A phenylalanine in a helix of this Actinomycetes acyl carrier protein marked the binding site, together with several valines, a pair of serines and a scattering of charged residues. The binder was a three-helix minibinder of 88 residues.

Target sequence: MTGKSIGHDREELIRQRVADIWREVLTVSGDQPDATFFELSGDSVAAVRIVSRIEEDLDVLIDVGDIFEDDPTLASLTDSVLHRTTSPAHG

Starting binder: SLEEDYRVLKKFYDFFLDGLENTDIEKLTEKEMRTYIAFYEDGRKLAEEVEKLAKKAKDKKLLELISKLKEVFKEFSKFVDKLKKKLQ

Predicted structure:
Amino acid sequence: MTGKSIGHDREELIRQRVADIWREVLTVSGDQPDATFFELSGDSVAAVRIVSRIEEDLDVLIDVGDIFEDDPTLASLTDSVLHRTTSPAHG
Amino acid sequence: SLEEDYRVLKKFYDFFLDGLENTDIEKLTEKEMRTYIAFYEDGRKLAEEVEKLAKKAKDKKLLELISKLKEVFKEFSKFVDKLKKKLQ
């Protein structure tokens, strides 16, 4: 069976939460792992909803203009969130 | 929920105020211009939809934010008109 460190588990939780937000807001059916925000028909309301839910759920601030300018994938958005999170293993 | 609607409209409001106060139209990229135009058009539509819900719920705080946002829309529409002309 798998054992995970606390830091690894927090990173996986963040990845899962961002993925859930992304899929819910952009109505992803689960066969588009590399699609960008605009390829998934993201608009400004979707960008603001994603940023708002990330802030609420994960306490991470993302500039909403950056979503529109960067046209991220789920992976690149997740990396941005992880970079802005203080190390979860510091206890 | 109306609490999420408030947070979303507040982010639109802050985005528009920042744009009005801090933007040099001559330095914007085409992508940035399209971002402002999209945010204006989508934010206006969302504010209209949420206003109906806020009136039904008698949510004074949300209605006050929407009133402020409508004032910002009047100023921002002039900015958007300039952007649309520049892109044409």

All structures were modelled, so every binding effect below is a prediction, not a measurement.

At the start, the binder's first helix covered target V45, V48 and V64 and formed salt bridges with target R53, E55 and E56. Its second helix ran from target E69 and F68 to S44. Each variant was built on, and compared with, the best design so far, called the parent.

## Variant 1: T35I

Binder T35, in helix 2, rested against target F68. Here T35I lowered predicted binding. Isoleucine still met the ring, but binder A38 lost its contact with it, suggesting that the bulkier side chain disturbed the local fit.

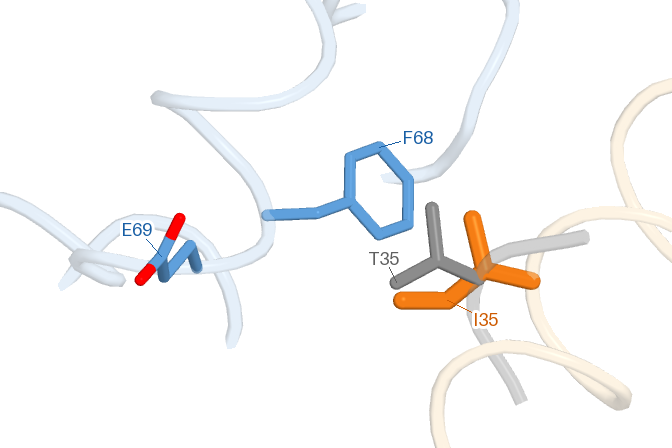
T35I beside target F68 and E69, with the old side chain gray, the new one orange and target residues blue. Each close-up shows one of several predicted models, with close polar atoms joined by dashes; the text follows the consensus of the predictions, so the two can differ.

## Variant 2: F73L

Binder F73, in helix 3, had no lasting contact with the target. Predicted binding after F73L improved, and this variant became the parent. Leucine made no steady contact either, so the interface offered no explanation; better packing among the binder's helices was one possibility.

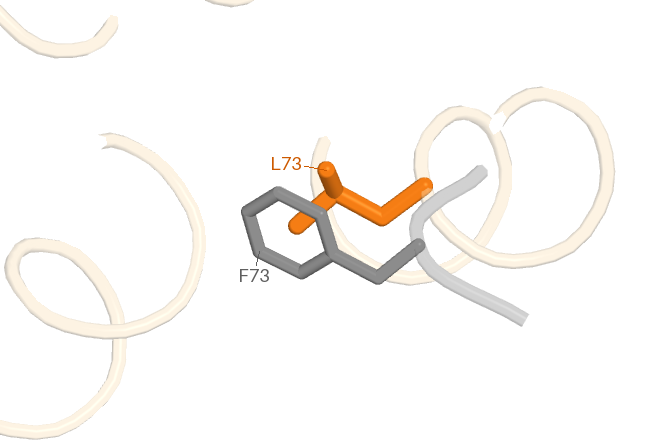
F73L, with no target residue near enough to draw.

## Variant 3: E4D, V8A, F15L

In the parent's helix 1, E4 paired with target R49 and R53, V8 lay against target V48 and R49, and F15 met target V64. Under these substitutions, the modelled interaction was strongly disfavoured. L15 kept its contact, but D4 and A8 only grazed the target. Shorter side chains probably loosened this helix, though no single substitution could be blamed.

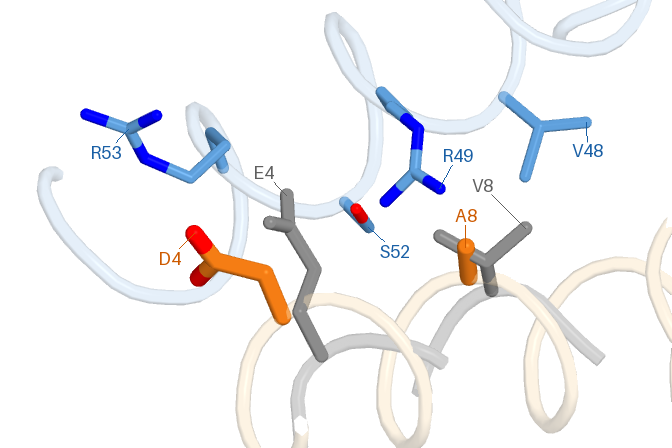
V8A and E4D near target V48, R49, S52 and R53.

## Variant 4: F39N

Binder F39, in helix 2, spanned target S44, V64 and F68. In summary, F39N was a large predicted setback. Asparagine still touched target S44 and F68 but lost V64. A small polar amide was probably a poor cover for this largely nonpolar patch.

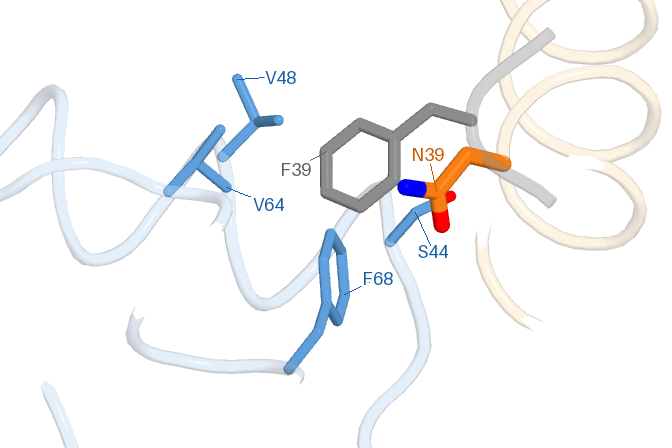
F39N among target S44, V48, V64 and F68.

## Variant 5: V8Y

Binder V8 sat against target V48 and R49. Here V8Y reduced computed binding. The binder adopted a different pose, in which tyrosine had no steady partner on the target. The ring may have been too large for the space that valine filled.

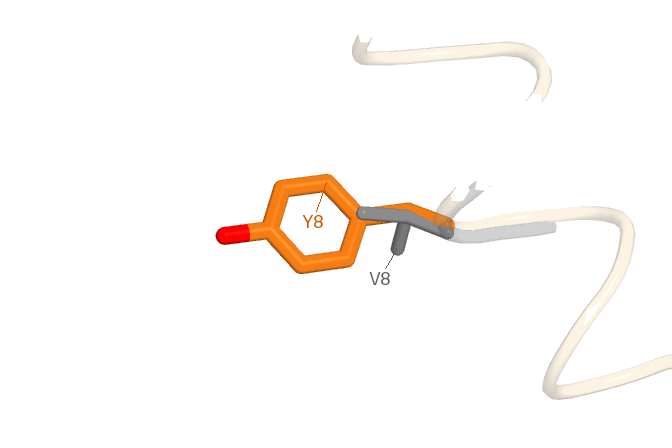
V8Y, with the old binder laid onto the new pose and no target residue close enough to draw.

## Variant 6: L83A

Binder L83, late in helix 3, did not engage the target. Predicted binding after L83A remained comparable, and the parent was kept. Alanine also stayed out of the interface, so this leucine's bulk seemed dispensable for binding.

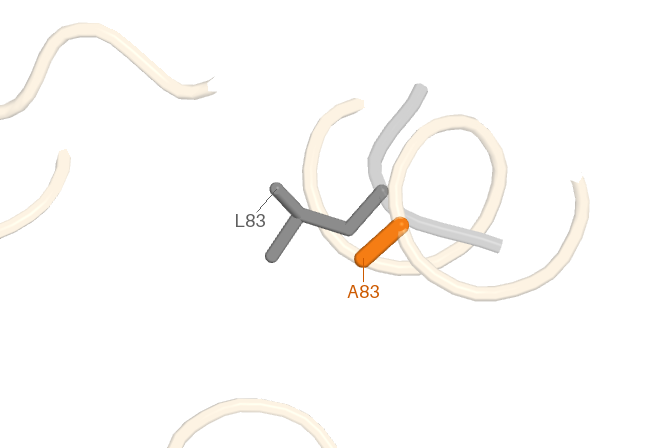
L83A, with no target residue within drawing range.

## Variant 7: R7H, D42F, L46V

Binder R7 brushed target S52 and E56. In helix 2, D42 hydrogen-bonded to target S44 close to target D43, while L46 covered target V45. Under this variant, the predicted interaction was heavily disfavoured. The binder could not be placed reliably. Losing the hydrogen bond was a plausible cause, inseparable here from the other changes.

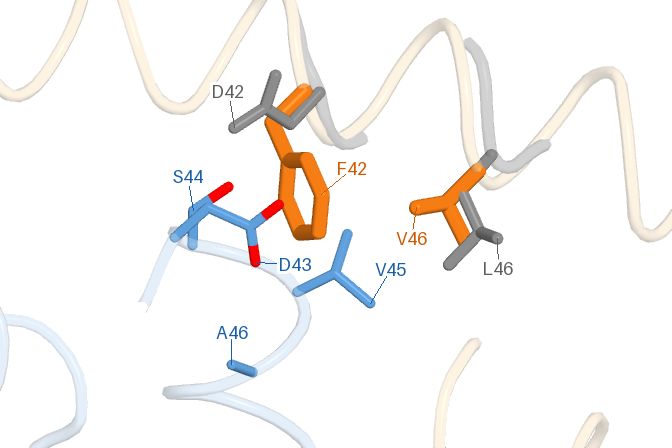
D42F and L46V laid onto the parent's pose, near target D43, S44, V45 and A46.

## Variant 8: D5E, F12L, F39H

In helix 1, D5 grazed target R49 and F12 covered target S44, V45 and V48; binder F39 reached target S44, V64 and F68. Together, the substitutions were a major computed setback. E5 gained a salt bridge to target R49 and H39 a hydrogen bond to target S44, but L12 retained only target V48, and H39 lost target V64. The polar gains apparently could not repay the lost packing.

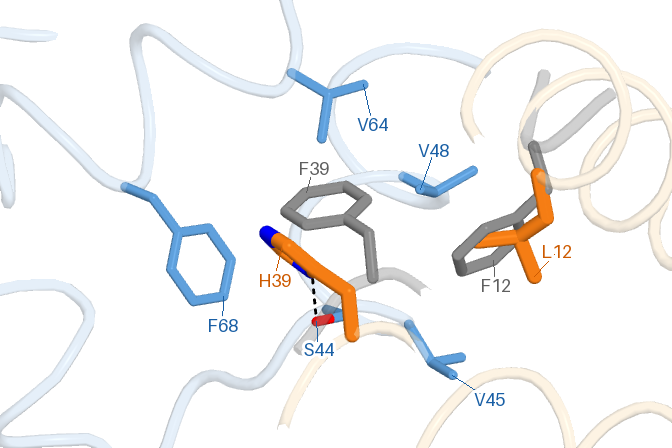
F39H and F12L with target S44, V45, V48, V64 and F68.

## Variant 9: D42L

Binder D42 hydrogen-bonded to target S44 despite the nearby negative charge of target D43. Here D42L sharply lowered predicted binding. No dependable bound arrangement emerged. Leucine removed the like charge but could not accept a side-chain hydrogen bond, which suggested that the bond outweighed any repulsion.

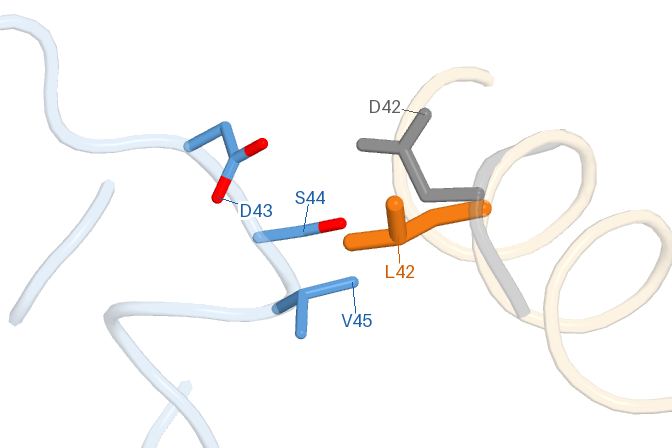
D42L laid onto the parent's pose, beside target D43, S44 and V45.

## Variant 10: R7M, E32I, F39M

Binder R7 skimmed target S52 and E56, E32 in helix 2 lay near the like-charged target E69, and F39 contacted target S44, V64 and F68. Modelled binding after these substitutions deteriorated greatly. M7 and I32 made only glancing contacts, while M39 traded target V64 for V48. All three replacements of F39 had thus lost target V64, hinting that the phenyl ring's reach mattered, although F39M was not tested alone.

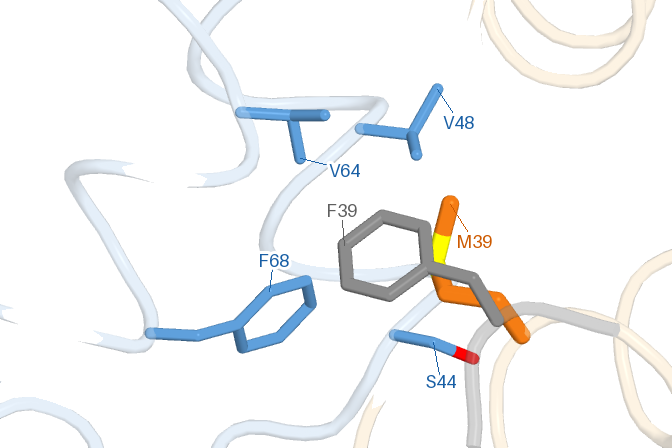
F39M against target S44, V48, V64 and F68.

## Variant 11: E4D

Binder E4 formed salt bridges with target R49 and R53. Under E4D alone, the interaction was predicted to be disfavoured. Aspartate kept the charge but held neither arginine, probably because it was one methylene too short.

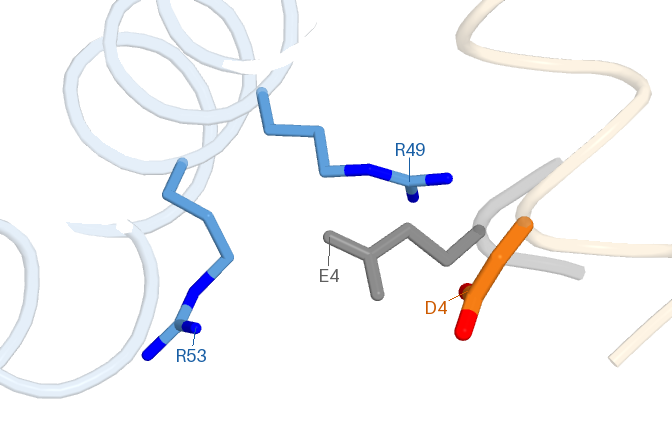
E4D with target R49 and R53.

## Variant 12: E4F, D5N, F12L

Binder E4 paired with target R49 and R53, D5 lightly touched target R49, and F12 lay over target S44, V45 and V48. The predicted result was a severe setback. The complex had no trustworthy pose. Removing two acids opposite the arginines while shrinking F12 may have weakened charge pairing and packing at once.

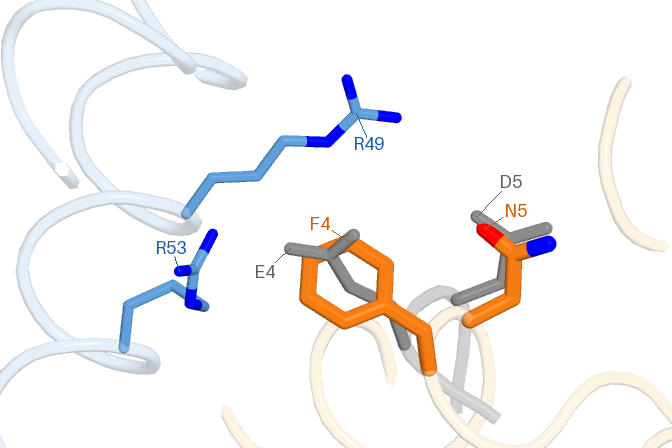
E4F and D5N with target R49 and R53.

## Variant 13: V8D, E32H, D42L

Binder V8 contacted target V48 and R49, E32 sat near target E69, and D42 bonded to target S44. Here the substitutions greatly lowered expected binding. The binder's placement became uncertain. D42L had done as much alone, so little could be learned about the other two.

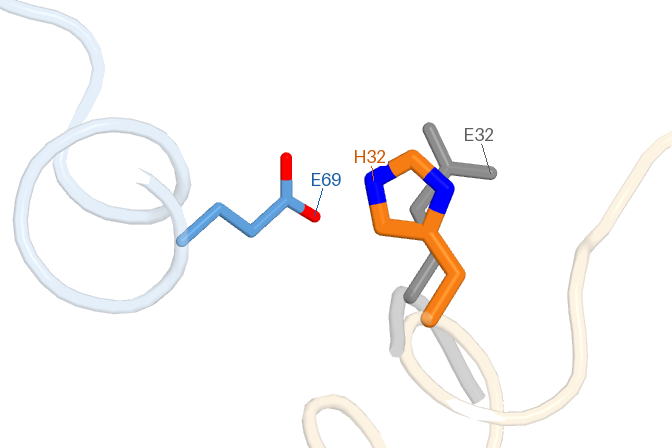
E32H laid onto the parent's pose, near target E69.

## Variant 14: R7K, F12L, T35I

Binder R7 grazed target S52 and E56, F12 covered target S44, V45 and V48, and T35 met target F68. Predicted binding after these substitutions deteriorated markedly. No convincing docked arrangement remained. T35I had been unfavourable alone, and every variant containing F12L fared badly, so both may have contributed.

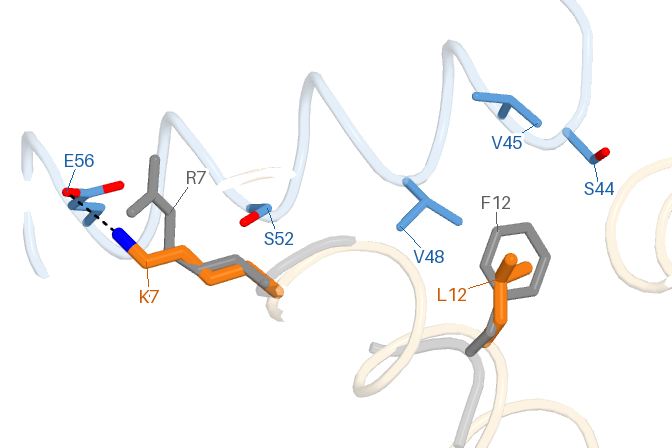
F12L and R7K with target S44, V45, V48, S52 and E56.

## Variant 15: D5E, F15Y, D59N

Binder D5 just reached target R49, F15 leaned on target V64, and D59, in a loop, had no steady target contact. Under this variant, the computed interaction was favoured, and it became the parent. E5 formed a salt bridge with target R49, Y15 stayed on target V64, and N59 remained out of contact. Glutamate's longer reach was a plausible explanation, but none of the three was tested alone.

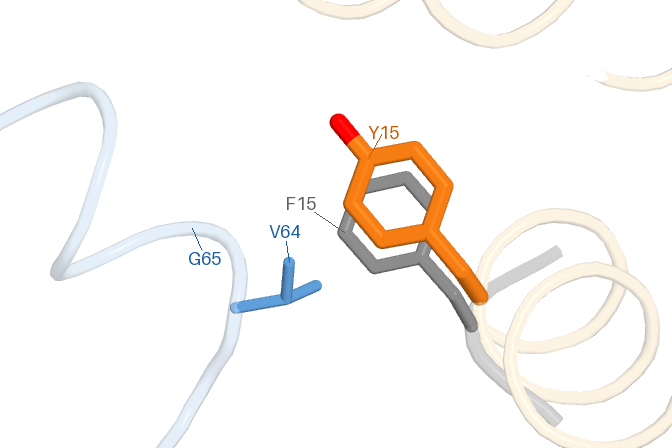
F15Y beside target V64 and G65.

## Variant 16: M33K

Binder M33, in helix 2, made no stable contact with the target. In summary, M33K was a large setback for predicted binding. The binder no longer docked reliably, which direct contacts did not explain. A charge here may have disrupted packing that supported helix 2.

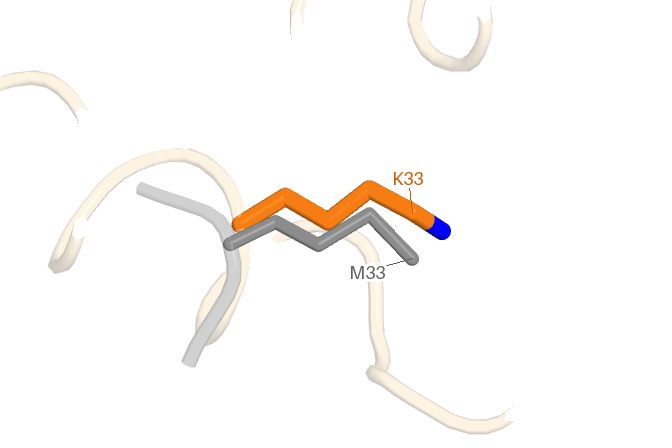
M33K laid onto the parent's pose, with no target residue close enough to show.

## Variant 17: E71P

Binder E71, in helix 3, had no steady target partner. Here E71P kept predicted binding about level, and the parent was retained. Proline made no lasting contact either. It usually strains a helix, but any such cost was not apparent in this outcome.

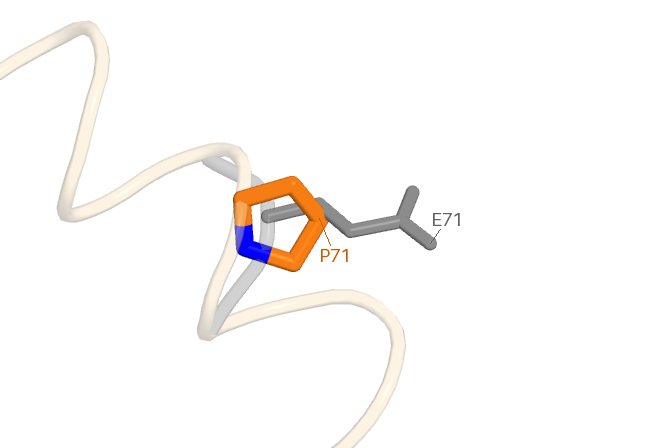
E71P, with no target residue near enough to appear.

## The resulting design

The best design was variant 15, which carried D5E, F15Y, D59N and F73L. It was predicted to bind far better than the start, with a confidently modelled interface.

Final binder: SLEEEYRVLKKFYDYFLDGLENTDIEKLTEKEMRTYIAFYEDGRKLAEEVEKLAKKAKNKKLLELISKLKEVLKEFSKFVDKLKKKLQ

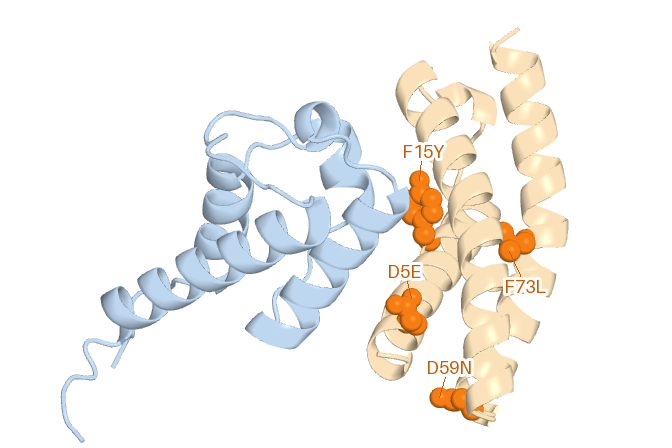
The final complex, with the target pale blue, the binder pale orange and side chains that differ from the start as orange spheres.

## What the target favoured

The predictions favoured a nonpolar centre: binder F39 across target S44, V48, V64 and F68, a compact V8 against target V48, and probably aromatic rings at binder 12, over target V45 and V48, and 15, on target V64. Binder T35 suited target F68 better than isoleucine did, and binder L46 covered target V45.

Around this centre, they favoured polar side chains that reached their partners: glutamate at binder 4 for target R49 and R53, probably another at 5, and D42 hydrogen-bonded to target S44. Binder R7, K11 and K31 engaged target E56, E55 and E69 respectively, though their separate contributions were untested.

The predictions argued against shortening binder E4, putting a large ring at 8, giving up the ring at 39, making 42 hydrophobic or placing lysine at 33.